# Reading a nanobody interface on a GNAT acetyltransferase

Target, a GNAT family acetyltransferase from Actinomycetes: MSHSIAEAYVNPTTAWPRVVMEDGEVVGFIMGNFDPEAHEEIFRSCIWRINVDADAQGHGVGRFAVLALADEARSRGFDRLTVVWEPGEDGPEEFFTHVGFEVIGETQYGEAIGALAL

Starting nanobody: QVQLVESGGGVVQPGRSLRLSCAASGFLGNILLIGWYRQAPGKQRELVASIFPEVNSINYADSVKGRFTISRDNSKNTMYLQMNSLKPEDTAVYYCATIQEDVARGGIKTHWGQGTQVTVSS

This is the structural model for those sequences.
Amino acid sequence: MSHSIAEAYVNPTTAWPRVVMEDGEVVGFIMGNFDPEAHEEIFRSCIWRINVDADAQGHGVGRFAVLALADEARSRGFDRLTVVWEPGEDGPEEFFTHVGFEVIGETQYGEAIGALAL
Amino acid sequence: QVQLVESGGGVVQPGRSLRLSCAASGFLGNILLIGWYRQAPGKQRELVASIFPEVNSINYADSVKGRFTISRDNSKNTMYLQMNSLKPEDTAVYYCATIQEDVARGGIKTHWGQGTQVTVSS
């Protein structure tokens, strides 16, 4: 499922875009944001975009990508990684909670805020 | 449909330069990455240089930093890789690639060129 969750906060100097490779093929994309000075704490260490190739879904690509971003966040000294998503049955909530994110609140627009302890 | 055509490969001595070109056509949808990959014999393809258009960010593999420069000319839909100070370990088939959102299937869709051989030998 390829949805942009937090495009409004993209900053070229703080963005961390990466691709996931499997056997020489690109199977996923993830973009994180690491901005210790962001006004909102939930945007200081967060997932901005994650996309998994439809043919590679169910292979653990999304989990691998999130955990790689989490490792980078930890190496930079952040104590958690956040993500924001639209609630709903067709949304990514099951995926994020399976990876280990816990819902910690909502945005003023009703989006769920998840956090993964590092 | 997207078509990518590389050119500019060849055989050169160590220390010399080459410039690769990638002519692109048929783009639709959001492009997440435009870049150059390479594959040496017996190895997996690896990223050499990339542009992430959404954030206008450029990345290089550590092994080519300071020697290679990626650029593009949007008016010609052409991407370039300037390769200076070439070393034998740069020998590989070089591919241009795009990664875009796949609106129809969800996820991503990757397009590869046919590849152009670069050989650096004394």

The site is largely made of strands. Target P17, V19, M21, V26, F29 and M31 offer nonpolar surface, bordered by polar and charged target residues such as E25, R49, N51 and D55. All structures and binding outcomes here come from computation, not measurement.

Numbering is sequential along each chain and follows no antibody scheme. Residues belong to the nanobody unless introduced as the target's.

## Step 1: I99V

I99, in CDR3, rests against target V26. Think of I99V as an upgrade to predicted binding.

Valine keeps that contact, while L33 reaches target V19 and E101 gains a hydrogen bond to target N51. Removing a methyl group may let the neighbours settle closer. This variant becomes the running best.

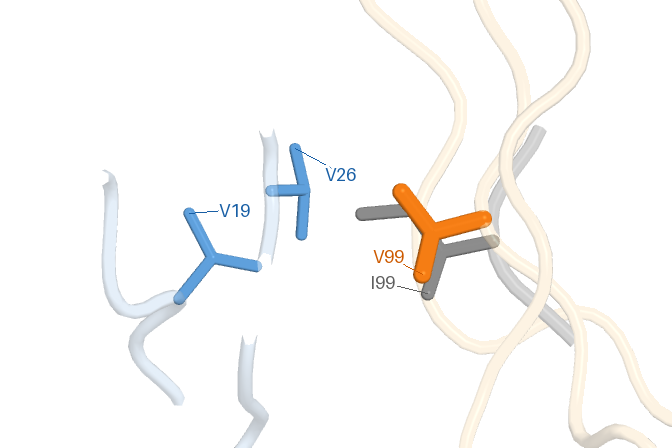
I99V beside target V19 and V26, with the old side chain gray, the new one orange and target residues blue. Throughout, dashed lines are the polar contacts of just the one model drawn; only those that persist from model to model count as bonds in the text.

## Step 2: E54Q, N59Q, V99D

In CDR2, E54 forms a salt bridge with target R49, and N59 grazes target P17 and R18. V99 lies on target V26. The predicted consequence for complex formation is a loss.

Q54 and Q59 hydrogen-bond to target R49 and R18 respectively, but the salt bridge goes, as does E101's bond to target N51. D99 puts a charge against nonpolar target V26, a plausible cost because carboxylates resist shedding water.

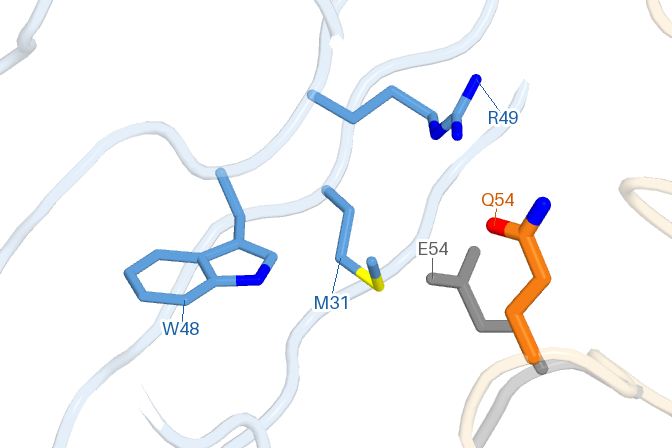
E54Q with target M31, W48 and R49.

## Step 3: F52W, G107K

F52, in CDR2, covers target P17 and F29, while G107, in CDR3, skims target N51, V52 and D53. In a word, the prediction for this pair is worse.

Tryptophan adds target R18 and V19, and lysine reaches target A54, but R105 loses its salt bridge to target D55. The extra bulk may displace CDR3. Touching more of the target does not guarantee a better fit.

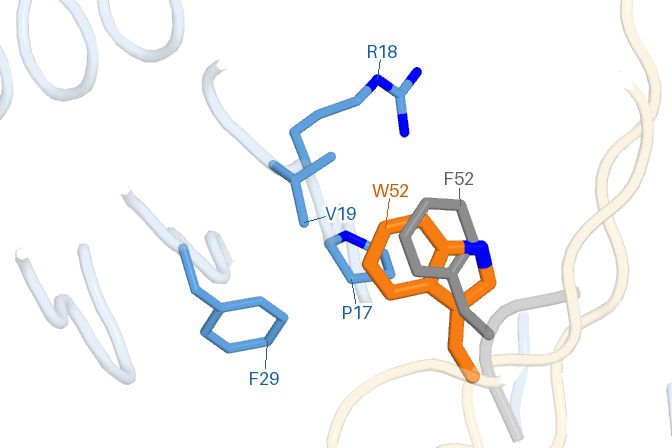
F52W with target P17, R18, V19 and F29.

## Step 4: V99R, E101I

V99 contacts target V26, and its CDR3 neighbour E101 pairs with target R49 and hydrogen-bonds to target N51. Against the target, this variant shows a large loss in predicted affinity.

No reliable bound arrangement emerges. The likely problem is mismatched chemistry: a charge where the target is nonpolar, and a hydrocarbon where it is charged.

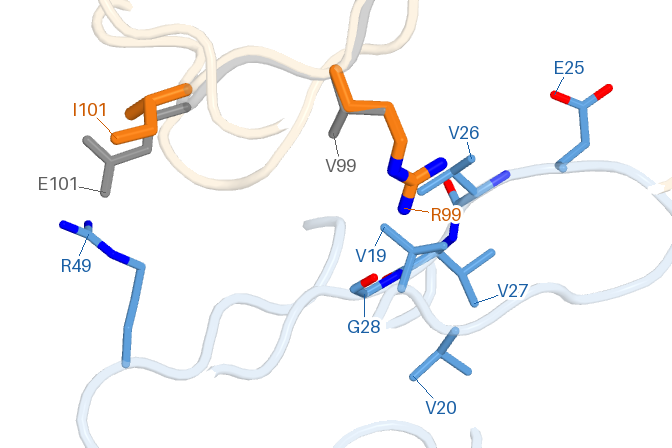
E101I and V99R laid onto the earlier pose, near target V19, V26 and R49.

## Step 5: L33A, S57K, V99I

L33, in CDR1, leans on target V19. S57, in CDR2, just brushes target P17, and V99 meets target V26. Think of this trio as a large upgrade to modelled binding.

K57 lies along target T13, A15 and P17 and hydrogen-bonds to the backbone of target P12, T13 and A15. Lysine's amine suits the exposed carbonyls at a helix end. A33 mostly withdraws from target V19, which I99 and F52 now reach, suggesting a trade of space. No single replacement can be credited, and all three enter the running best.

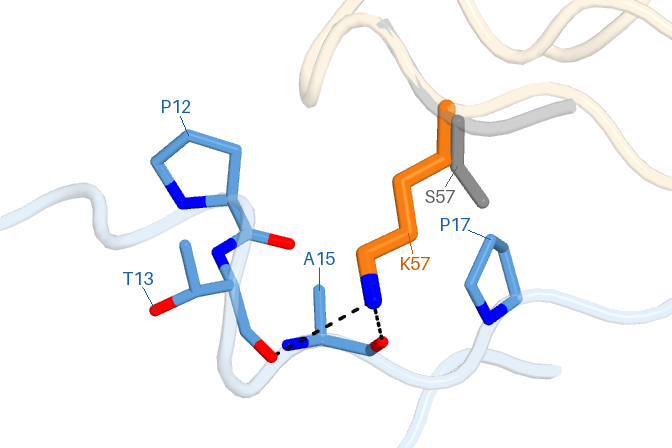
S57K with target P12, T13, A15 and P17.

## Step 6: N59Y, T110S

N59 now hydrogen-bonds to the backbone of target P17, and T110, in CDR3, touches target V26. The predicted consequence for complex formation is little difference.

Y59 rests on target R18, S110 has no steady partner, and F52 and I99 leave target V19. Gains and losses may cancel. Neither replacement is kept.

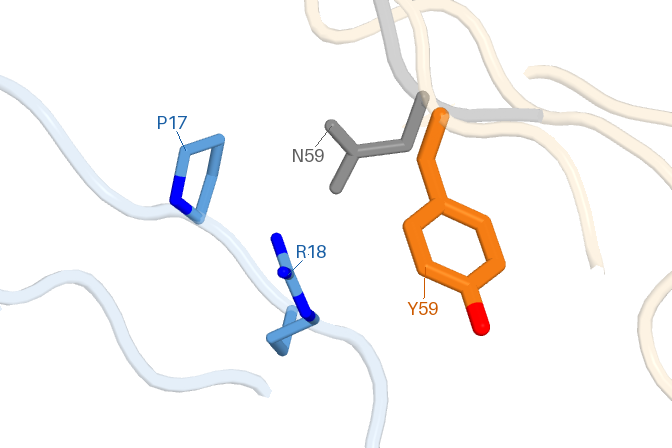
N59Y with target P17 and R18.

## Step 7: L32H, F52Y, V55K

L32, in CDR1, contacts target F29, R49 and N51. F52 spans target P17, R18, V19 and F29, and V55, in CDR2, nestles among target V10, P12, A15 and M31. Summed up briefly, predicted binding is far worse.

The nanobody cannot be placed with confidence. Each replacement adds polarity to a largely nonpolar contact, which probably makes burial costly.

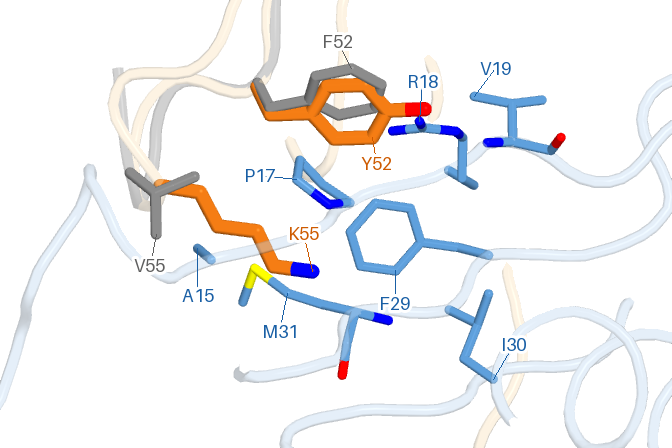
F52Y and V55K laid onto the earlier pose, near target A15, P17, F29 and M31.

## Step 8: F52I, V55I, K57H

F52, V55 and K57 together cover the target from V10 and the P12 helix across P17 to F29 and M31. This variant comes out with a large loss in computed affinity.

I52 gives up target R18 and V19, I55 gives up target A15 and M31, and H57 keeps only target P17, without the backbone bonds. Positions 52 and 55 remain nonpolar, so shape probably matters too.

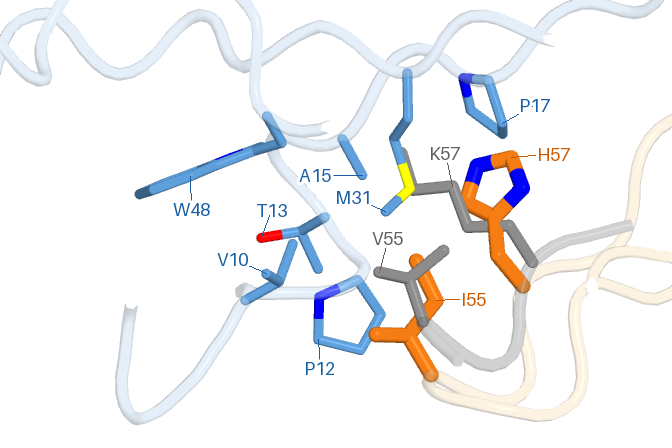
V55I and K57H with target V10, P12, A15, P17 and M31.

## Step 9: I108F

I108, in CDR3, sits against target V26, V27, G28, N51 and D53. Think of I108F as a downgrade to expected binding.

The ring keeps those partners and adds target V52, but V55 leaves target P12 and R105 loses target D55. Target G28 has no side chain and likely leaves a shallow hollow that phenylalanine overfills.

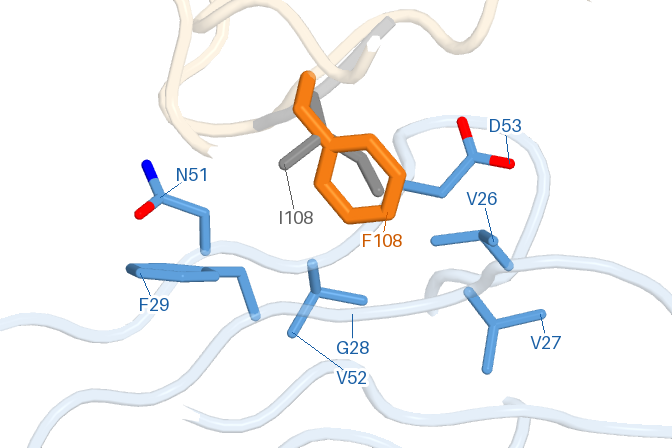
I108F with target V26, V27, G28, N51, V52 and D53.

## Step 10: I99V, I108H

I99 touches target V19 and V26, while I108 lies between the target's V26 and N51 stretches. For complex formation, the prediction is essentially no difference.

V99 keeps only target V26. H108 retains target V26, V27 and G28 and hydrogen-bonds to the backbone of target V26, perhaps offsetting its lost contacts. Valine could also be masking a cost. The running best stands.

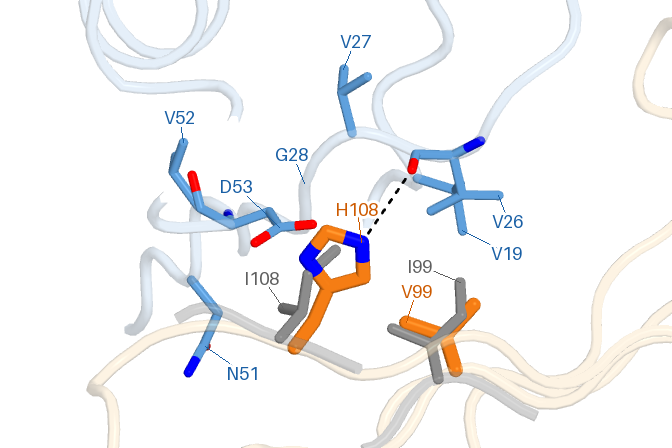
I108H and I99V with target V19, V26, G28 and N51.

## Step 11: L28T, N56G, A104D

L28, N56 and A104, one in each CDR, have no lasting contact with the target. In a word, the predicted effect is neutral.

Their successors have none either, which probably explains the tolerance, although L32 slips off target N51. None is carried forward.

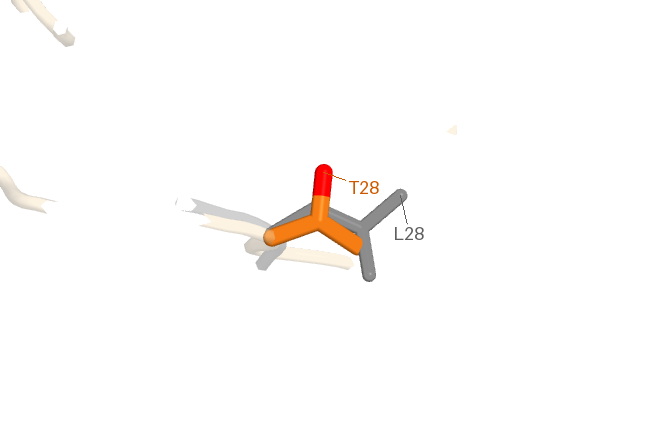
L28T, with no target residue close enough to draw.

## Step 12: E54T, K57N, R105N

E54 pairs with target R49, and K57 bonds to the backbone of target P12, T13 and A15. R105, in CDR3, touches target A54 and pairs with target D55. Modelled against the target, the variant shows about the same affinity.

All those interactions disappear, leaving N57 on target P17. New hydrogen bonds to target N51 from E101 and the G106 backbone may compensate, or the lost polar contacts may be worth little in competition with water. The running best is unchanged.

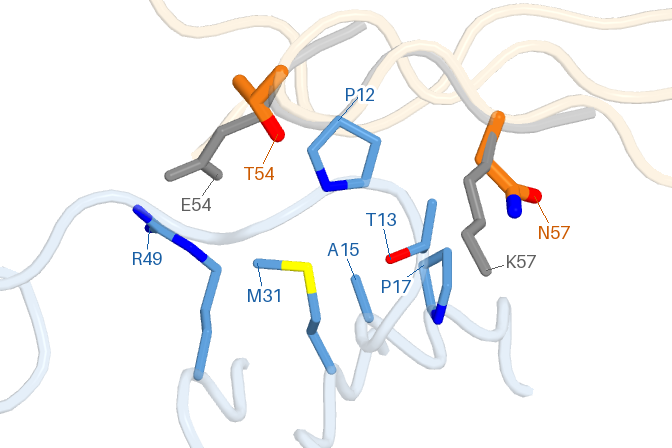
K57N and E54T with target P12, T13, A15, P17 and R49.

## Step 13: I99V, T110V

I99 contacts target V19 and V26, and T110 also meets target V26. Think of this pair as an upgrade to predicted binding.

Both valines rest on target V26, and framework Q44 gains a hydrogen bond to target D23. T110V swaps a hydroxyl for a methyl at nearly constant size, plausibly suiting its nonpolar partner. I99V helped alone in step 1, so it may contribute too. Both join the running best.

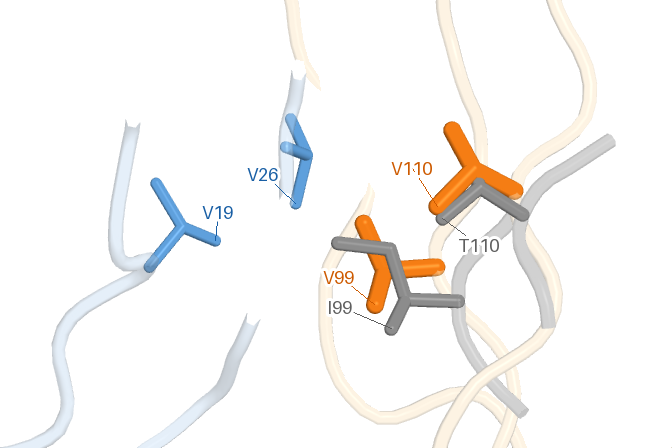
I99V and T110V with target V19 and V26.

## Step 14: A33Y, F52R

A33 hardly reaches target V19, while F52 lies over target P17, R18 and F29. The predicted consequence for complex formation is a large loss.

There is no dependable model of the complex. Tyrosine may crowd position 33, and arginine would bring charge onto nonpolar surface beside the like-charged target R18.

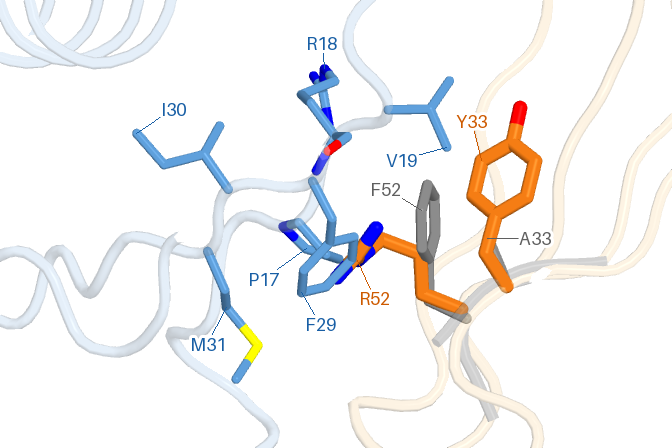
F52R and A33Y laid onto the earlier pose, near target P17, R18, V19 and F29.

## Step 15: L32Y, S50Y, V55L

L32 meets target F29, R49 and N51. In CDR2, S50 grazes target V19 and V55 contacts target P12, A15, P17 and M31. In short, the prediction is far worse.

Y32 adds a hydrogen bond to target N51 and Y50 reaches target V19. However, L55 loses target P12, F52 loses target R18, and K57 shifts from target T13 to P12. The larger side chains may disturb how CDR2 sits, though the contacts do not explain so large a drop.

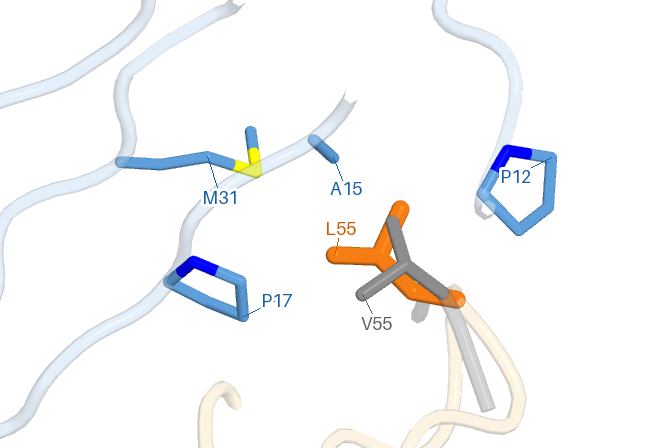
V55L with target P12, A15, P17 and M31.

## Step 16: K57V, R105I

K57 bonds to the backbone of target T13 and A15, and R105 pairs with target D55. This variant shows no real change in predicted affinity.

V57 touches only target P17 and I105 has no steady partner, while N59 regains its backbone bond to target P17. As in step 12, neither positive charge appears essential. The replacements are not kept.

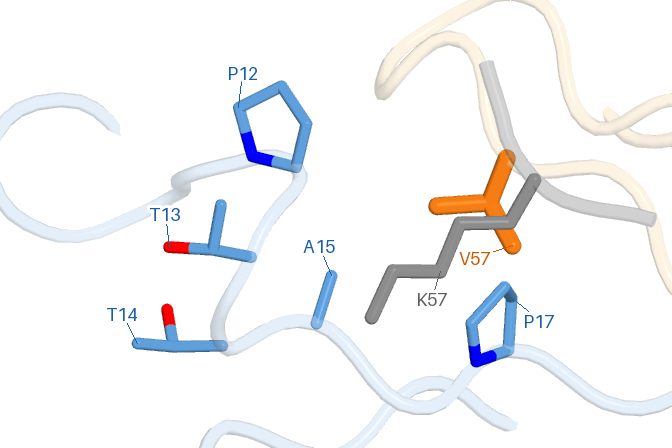
K57V with target P12, T13, T14, A15 and P17.

## Step 17: V99I, G107T

V99 rests on target V26, and G107 lightly brushes target N51 and V52. Think of this pair as a large downgrade to computed binding.

No trustworthy placement results. Isoleucine at 99 was accommodated earlier, so suspicion falls on T107, which may lack room or disfavour a backbone shape open to glycine. That replacement is never tested alone.

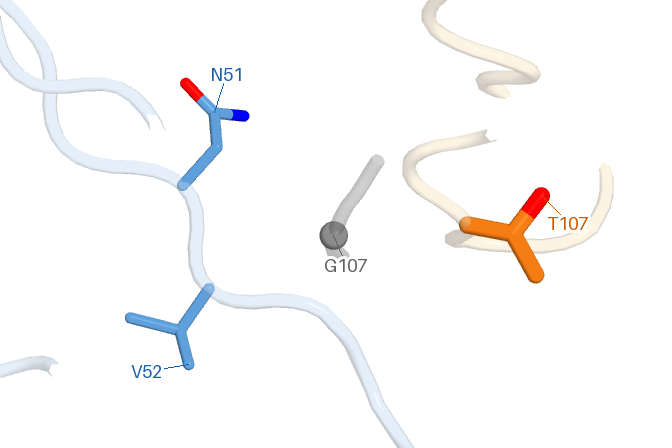
G107T laid onto the earlier pose, near target N51 and V52.

## The overall best design

The step 13 variant is the overall best. It differs from the start by L33A, S57K, I99V and T110V, and is predicted to bind far better, with a confidently modelled interface.

Final nanobody: QVQLVESGGGVVQPGRSLRLSCAASGFLGNILAIGWYRQAPGKQRELVASIFPEVNKINYADSVKGRFTISRDNSKNTMYLQMNSLKPEDTAVYYCATVQEDVARGGIKVHWGQGTQVTVSS

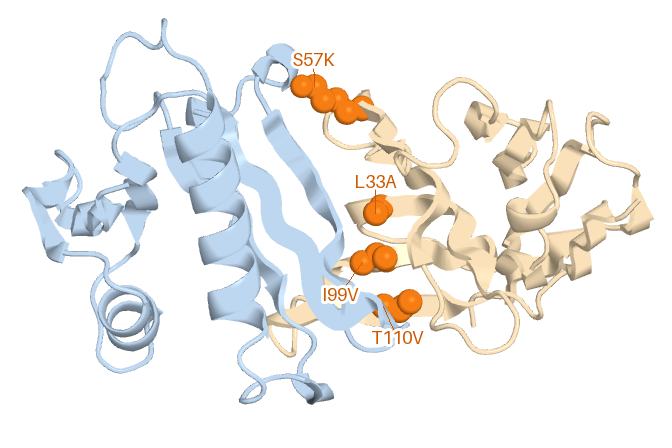
The final complex, with the target pale blue, the nanobody pale orange and side chains that differ from the start as orange spheres.

## What this target wants

The predictions favor close nonpolar packing in two areas. L32, F52 and V55 cover the surface around target P17, F29 and M31, while Y37, V99, I108, V110 and W112 gather around target V26. The favored design has an aromatic ring at 52, compact valines at 55, 99 and 110, medium aliphatic residues at 32 and 108, and small residues at 33, 50 and 107. Most of these preferences are inferred from grouped replacements.

Around this core, E54 and E101 pair with target R49, and framework R45 with target E25. An acid at 101 is prudent to keep, though its role is never isolated. Positions 54, 57 and 105 tolerate losing their charge, and 28, 56 and 104 look permissive.

The predictions argue against adding charge or polarity at 52, 55 and 99, putting phenylalanine at 108, or enlarging the small residues, even when the larger side chain touches more of the target.